Interviewer: The target is acyloxyacyl hydrolase from Candidatus Pelagibacteraceae, possibly just one domain of it.

Target sequence: MFDFSDTTQRTGLFGFQHQNEELFRDSFLGKLSPITGGFITENSAIYVYTGIESELDMGFFKITPSFAPGYYNYGDGKDLGYPLEFKTEVQMTLGSDTTQLGMSYNHISNASLGTKNPGANTYVFNFLKKF

Starting binder: QPKESIRFSFGKQVDIKLSPAQKRRLRRIVRRKIRIIRELAKNPDDEKNRKLITILLFIIPIIAQMLESNDDDDN

Co-folded model of the target and the binder:
């Protein structure tokens, strides 16, 4: 991963995401399922998003890329330059068919639609429950 | 078969600064990954190839977004 030694800002966050596998589409990118979720940081930045994911079965673990446009309100947190932000994420998980643990990294960018585009980087531990 | 799932996440939002050397390395990695996609696409019916192409097609934009954000973000 990249060297964080030059950064001075780290903010905790909590997130929630729902995935609906019933509304999937088969594609070259795999089975694309809709996701909707959000997170809140300790300094009250809020991001809510909806998009797609593709869960790839790699054997004993899964890799799940996703892409989701969303709305970002920076609160007392990092100003990302524009409220329309696009989240791109890669998740790795392992576990059973109903319960998975993993980690993910995502980057959030306004794709230069704003006056600036500093972006945000997020590392999270994930707990997934399937129904 | 499960039809839905929920995910709880705990973690950190962090700033990442890239040195000029790190930026050059990432640009080389992106170019190499694009070449790999072209080779994998020669046999697109192979399931392993499709999975690898899918993963790379998400990783490359992540790196590109990080490079773009770092270019726009003055120290």
């Amino acid at each position: 991963m990249f060297d964080f030694s030059d950064t001075t800002q780290r903010t905790g966050l909590f997130g929630f995401q729902h995935q609906n596998e019933e509304l999937f589409r088969d594609s070259f990118l795999g089975k694309l399922s809709p996701i909707t979720g959000g997170f809140i940081t300790e300094n009250s930045a809020i991001y809510v998003y909806t998009g797609i994911e593709s869960e790839l079965d790699m054997g004993f673990f899964k890799i799940t890329p996703s892409f989701a446009p969303g709305y970002y309100n920076y609160g007392d947190g990092k100003d990302l330059g524009y409220p329309l932000e696009f989240k791109t994420e890669v998740q790795m998980t392992l576990g059973s068919d109903t319960t998975q643990l993993g980690m993910s990294y995502n980057h959030i960018s306004n794709a230069s639609l704003g006056t600036k585009n500093p972006g945000a980087n997020t590392y999270v531990f994930n707990f997934l429950k399937k129904f | 078969q499960p039809k839905e799932s929920i995910r709880f996440s705990f973690g950190k939002q962090v700033d990442i600064k890239l040195s000029p050397a790190q930026k050059r390395r990432l640009r080389r990695i992106v170019r190499r990954k694009i070449r790999i996609i072209r080779e994998l696409a020669k046999n697109p019916d192979d399931e392993k190839n499709r999975k690898l192409i899918t993963i790379l097609l998400f990783i490359i934009p992540i790196i590109a977004q990080m490079l773009e954000s770092n270019d726009d973000d003055d120290n």

Designer: Every structure and effect on binding here is a computational prediction, not a measurement.

Interviewer: Do Ser9→Gly and Asp15→Arg, both in the binder's strand, make a better binder?

Designer: Yes, it's predicted to be better, and it becomes the template. Gly9 keeps its backbone bond to target Gly15, while binder Arg7 takes over the serine's hydrogen bond to target Asn126. Arg15 gives up a salt bridge with target Lys78 and rests against Gln9. Neither change can be credited alone.

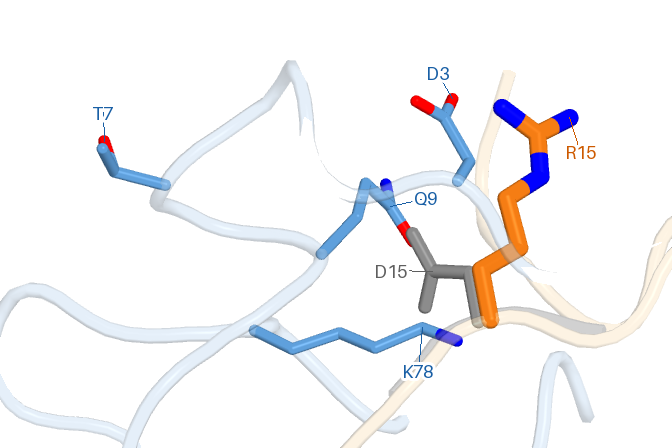
Asp15→Arg near target Gln9 and Lys78, with the old side chain gray, the new one orange and target residues blue. Only one of the repeated predictions is pictured each time, with dashes for its possible hydrogen bonds; only those that persist from model to model count as bonds in the text.

Interviewer: Consider Gln22→Glu in the first helix with Asn70→Asp in the tail. Do they raise, lower or preserve binding?

Designer: They're predicted to preserve it, so the template stays. Neither position had a steady contact. Glu22 only grazes the target's N-terminus, and Asp70 meets target Lys116 and hydrogen-bonds to Asn117, to no evident benefit.

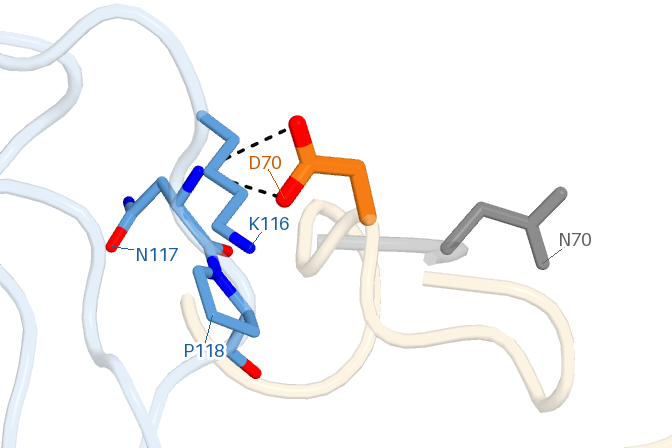
Asn70→Asp near target Lys116 and Asn117, with the old binder overlaid on the new pose.

Interviewer: Does Gln13→Pro, in the strand, bind better or worse than the template?

Designer: Far worse, by prediction. Gln13 pairs its backbone with target Thr11 and leans on Ala120, and proline does neither. It has no amide hydrogen to donate, so it probably disrupts the strand pairing.

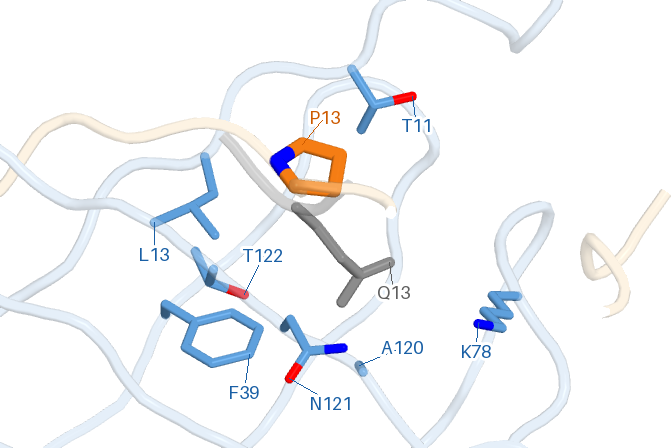
Gln13→Pro beside target Thr11, Ala120 and Asn121.

Interviewer: True or false: Asn70→Asp alone binds about as well as the template.

Designer: True, as modelled. The previously unengaged position again bonds to the backbone of target Asn117. A flexible tail may pay for such contacts in lost freedom.

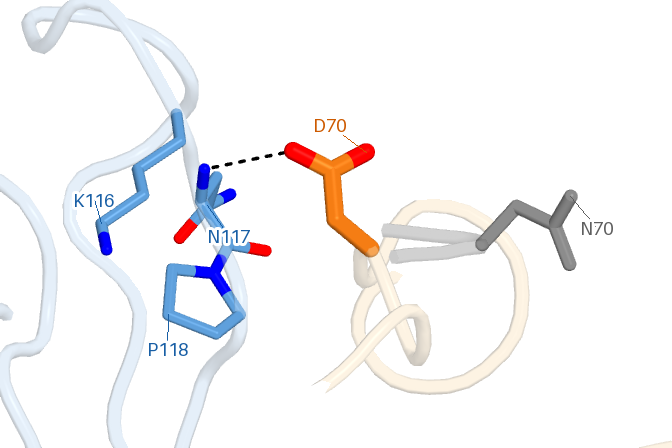
Asn70→Asp beside target Asn117, with the old binder overlaid on the new pose.

Interviewer: I only want variants that improve binding. Does Lys12→Ile qualify?

Designer: It doesn't; predicted binding is flat. This strand residue trades side-chain contact with target Tyr123 for Phe4, but keeps its backbone bond to Tyr123, which may matter more.

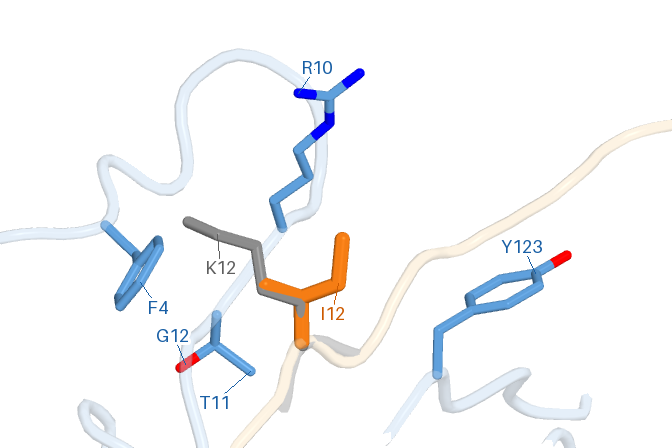
Lys12→Ile near target Phe4 and Tyr123.

Interviewer: Is the Phe8→Ile variant a stronger binder?

Designer: No, it's computed to be equivalent. Both residues sit against target Phe14 and Phe16 and pair with the backbone of Phe127. A branched hydrophobic side chain seems to serve this strand position as well as a ring.

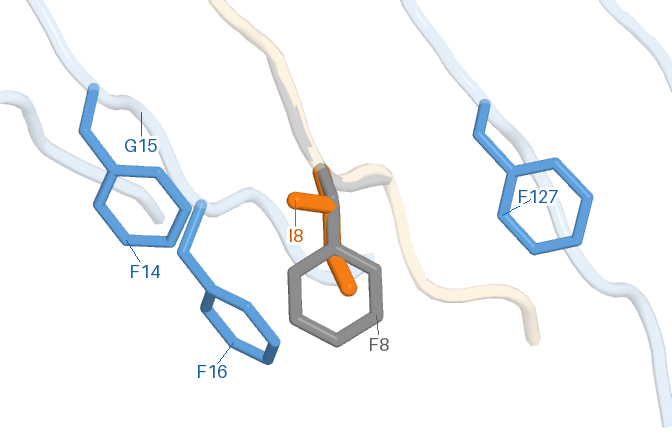
Phe8→Ile beside target Phe14, Phe16 and Phe127.

Interviewer: Is Leu57→Val, in the second helix, an improvement?

Designer: No, it's predicted to be a poorer binder. Valine packs against target Leu29, which leucine only brushed, so the contacts don't explain the drop. Valine's lower helix preference might contribute.

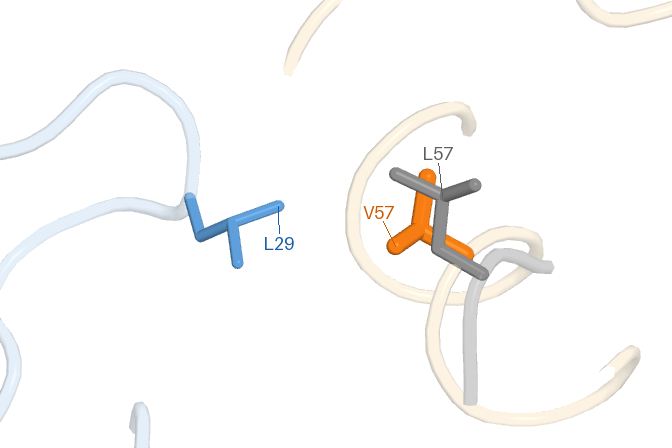
Leu57→Val beside target Leu29.

Interviewer: What do Arg15→Lys in the strand and Ile62→Val in the second helix do to binding?

Designer: They lower it sharply in the prediction. Lys15 hydrogen-bonds to target Gln9 but loses the backbone pairing there. Val62 still reaches target Thr88 and Tyr105, but no longer Glu89, and binder Ile53 leaves target Phe28. Either change, or both, could be responsible.

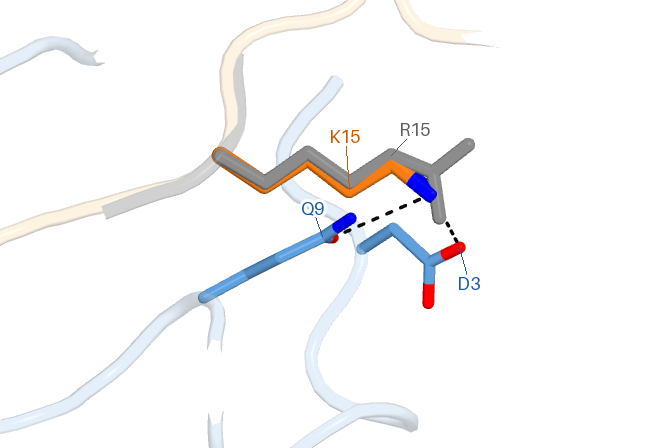
Arg15→Lys near target Asp3 and Gln9.

Interviewer: Should I expect better or worse from Phe10→Ile with Gln13→Pro?

Designer: Expect much worse binding. Ile10 keeps its backbone bond to target Phe125 but loses contact with Phe14. Pro13 again drops the Thr11 pairing, and the second helix loses contacts with target Phe28 and Leu56. Proline was very damaging alone, so Ile10's share is unclear.

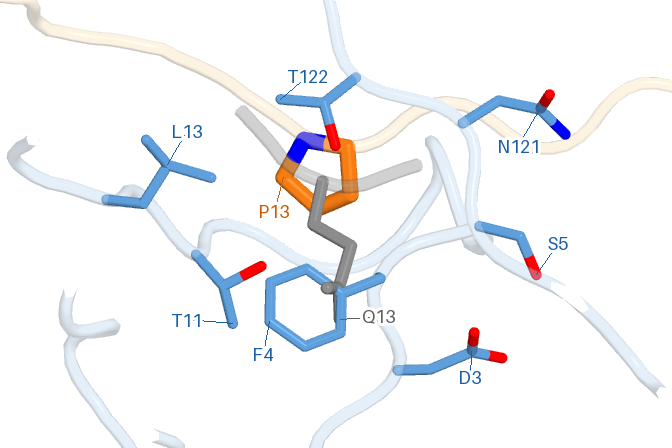
Gln13→Pro near target Thr11, Asn121 and Thr122.

Interviewer: Claim: Pro61→Met, in the second helix, binds about the same as the template.

Designer: False; it's predicted to bind far better, and it becomes the new template. Proline made no steady contact, whereas methionine lies against target Phe67 and Thr88. Binder Gln65 also gains a hydrogen bond to Thr88. The long, flexible side chain probably covers unused hydrophobic surface, and removing proline may also steady the helix.

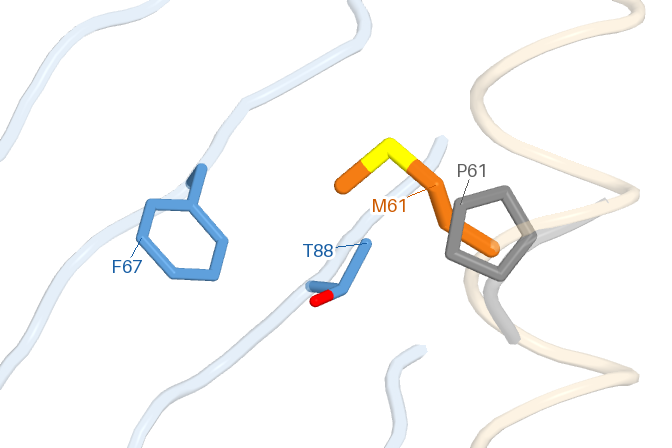
Pro61→Met beside target Phe67 and Thr88.

Interviewer: Does Ser5→Thr with Asp71→Glu count as a gain?

Designer: No, modelled binding stays level. In the strand, Thr5 keeps the backbone pairing with target Gln19, shifts its side-chain hydrogen bond from Gln19 to Lys130, and touches Leu128. In the tail, Glu71 loses the salt bridge to target Lys78. These effects may be small or may cancel.

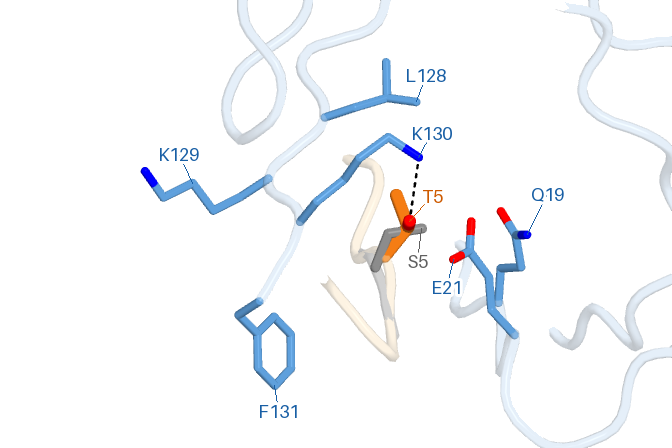
Ser5→Thr near target Gln19, Leu128 and Lys130.

Interviewer: On this template, is Phe8→Ile stronger?

Designer: No, it's again predicted to be equivalent. Isoleucine retains the contacts with target Phe14 and Phe16 and now packs against Phe127 too, but phenylalanine stays in the template.

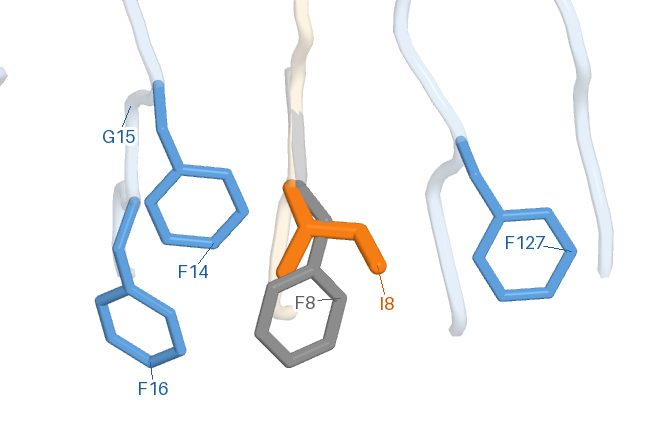
Phe8→Ile among target Phe14, Phe16 and Phe127.

Interviewer: Does Glu68→Ala, at the end of the second helix, make a better binder?

Designer: No, the two are computed to be on par. Neither residue holds a steady contact with the target here, so there is probably little to lose.

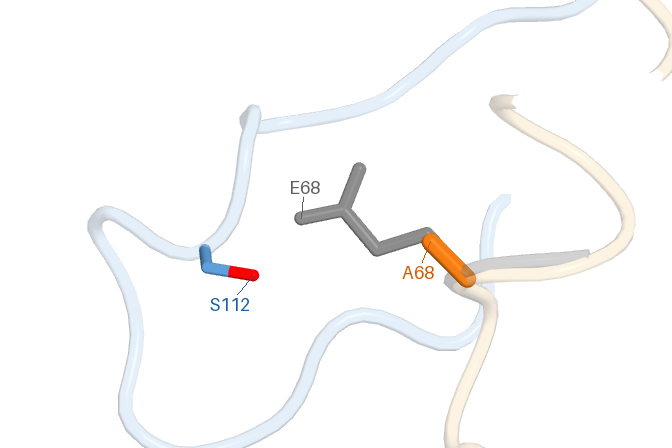
Glu68→Ala near target Ser112.

Interviewer: Consider Arg7→Val with Ile55→Val. Does binding rise, fall or hold?

Designer: It's predicted to hold. Arg7's salt bridge to target Glu89 and side-chain hydrogen bonds to Gln17, Gln91 and Asn126 disappear, as does its possibly repulsive approach to Lys87. Val7 keeps the backbone pairing and still lies against Gln17, Asn126 and Leu128. In the helix, Val55 retains target Ile63 but loses Leu56 and Met58. Arginine's polar network looks dispensable, at least in this combination.

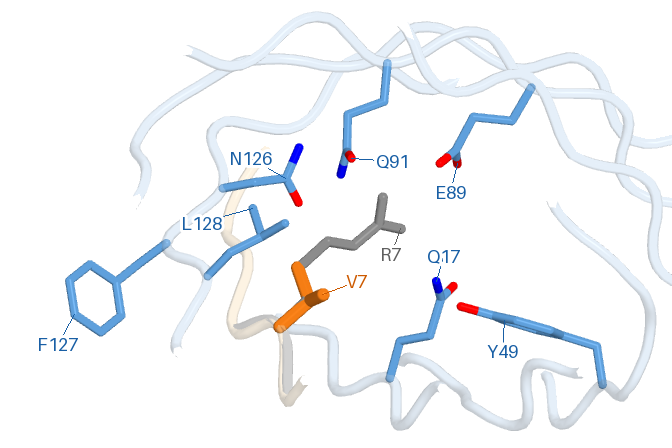
Arg7→Val near target Gln17, Glu89, Asn126 and Leu128.

Interviewer: If I order Ile62→His, will it bind better or worse?

Designer: Much worse, according to the prediction. Isoleucine nestles against target Thr88, Glu89 and Tyr105. Histidine hydrogen-bonds to Thr88 and contacts Tyr105, Asn106 and His107, but loses Glu89, as valine did. A polar ring may fit poorly where isoleucine sat snugly, and the new hydrogen bond evidently doesn't compensate.

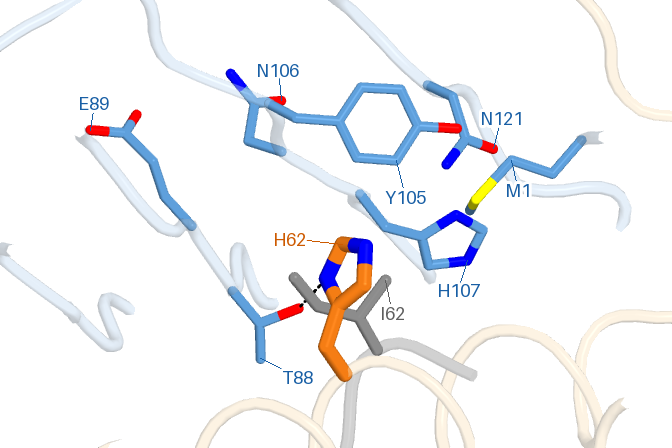
Ile62→His near target Thr88, Glu89, Tyr105 and His107.

Interviewer: True or false: Arg7→Tyr and the template bind about equally.

Designer: True, in the prediction. Tyrosine loses the salt bridge to target Glu89 and the hydrogen bonds to Gln91 and Asn126. It keeps its bonds to Gln17 and its packing against Asn126 and Leu128, which suggests that this position needs no positive charge.

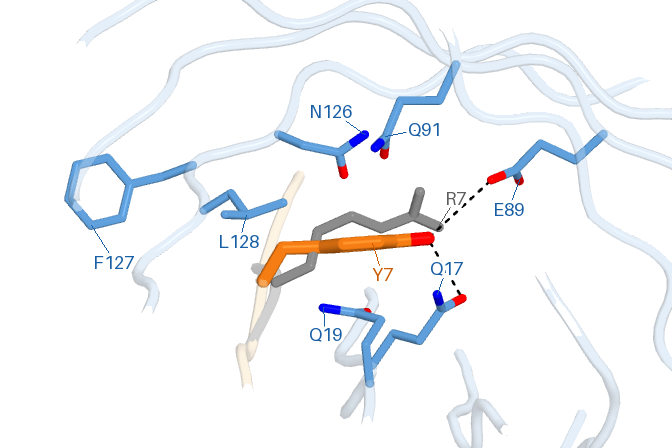
Arg7→Tyr near target Gln17, Glu89, Asn126 and Leu128.

Interviewer: Which design is best overall?

Designer: The one carrying Ser9→Gly, Asp15→Arg and Pro61→Met. It's predicted to bind far better than the starting binder, with a confidently modelled interface.

Final binder: QPKESIRFGFGKQVRIKLSPAQKRRLRRIVRRKIRIIRELAKNPDDEKNRKLITILLFIIMIIAQMLESNDDDDN

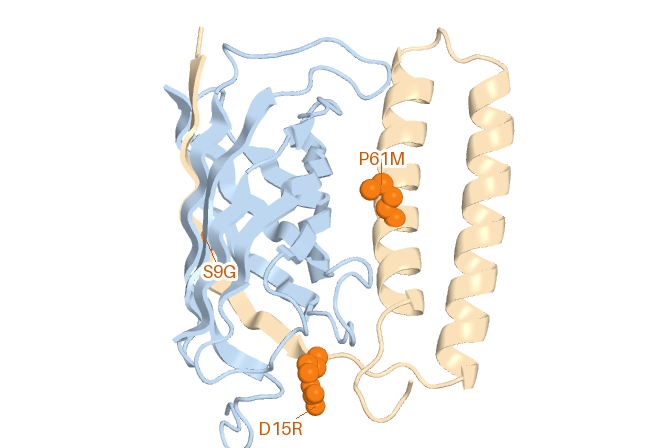
The final complex, with the target pale blue, the binder pale orange and side chains that differ from the start as orange spheres.

Interviewer: What does this target want from a binder?

Designer: The predictions favor an unbroken strand from binder Lys3 to Arg15, paired with target strands on both sides, roughly Gln9 to Glu21 and Asn121 to Phe131. Hydrophobic side chains at binder positions 6, 8 and 10 meet the target's phenylalanines. Positions 7, 8 and 12 tolerate the replacements tried, probably because backbone pairing does much of the work. Gly9 and Arg15 are favored as a pair, and proline at 13 is to be avoided.

On the second helix, the predictions favor nonpolar packing: binder Ile53, Thr54, Ile55 and Phe58 cover the target around Phe28, Leu29, Leu56, Ile63 and Pro65. They favor methionine over proline at 61, reaching target Phe67 and Thr88, and isoleucine at 62 against Thr88, Glu89 and Tyr105. Avoid histidine at 62 and valine at 57, and be wary of valine at 62, which was only tried with another change. Extra polar contacts from the tail bring no predicted gain.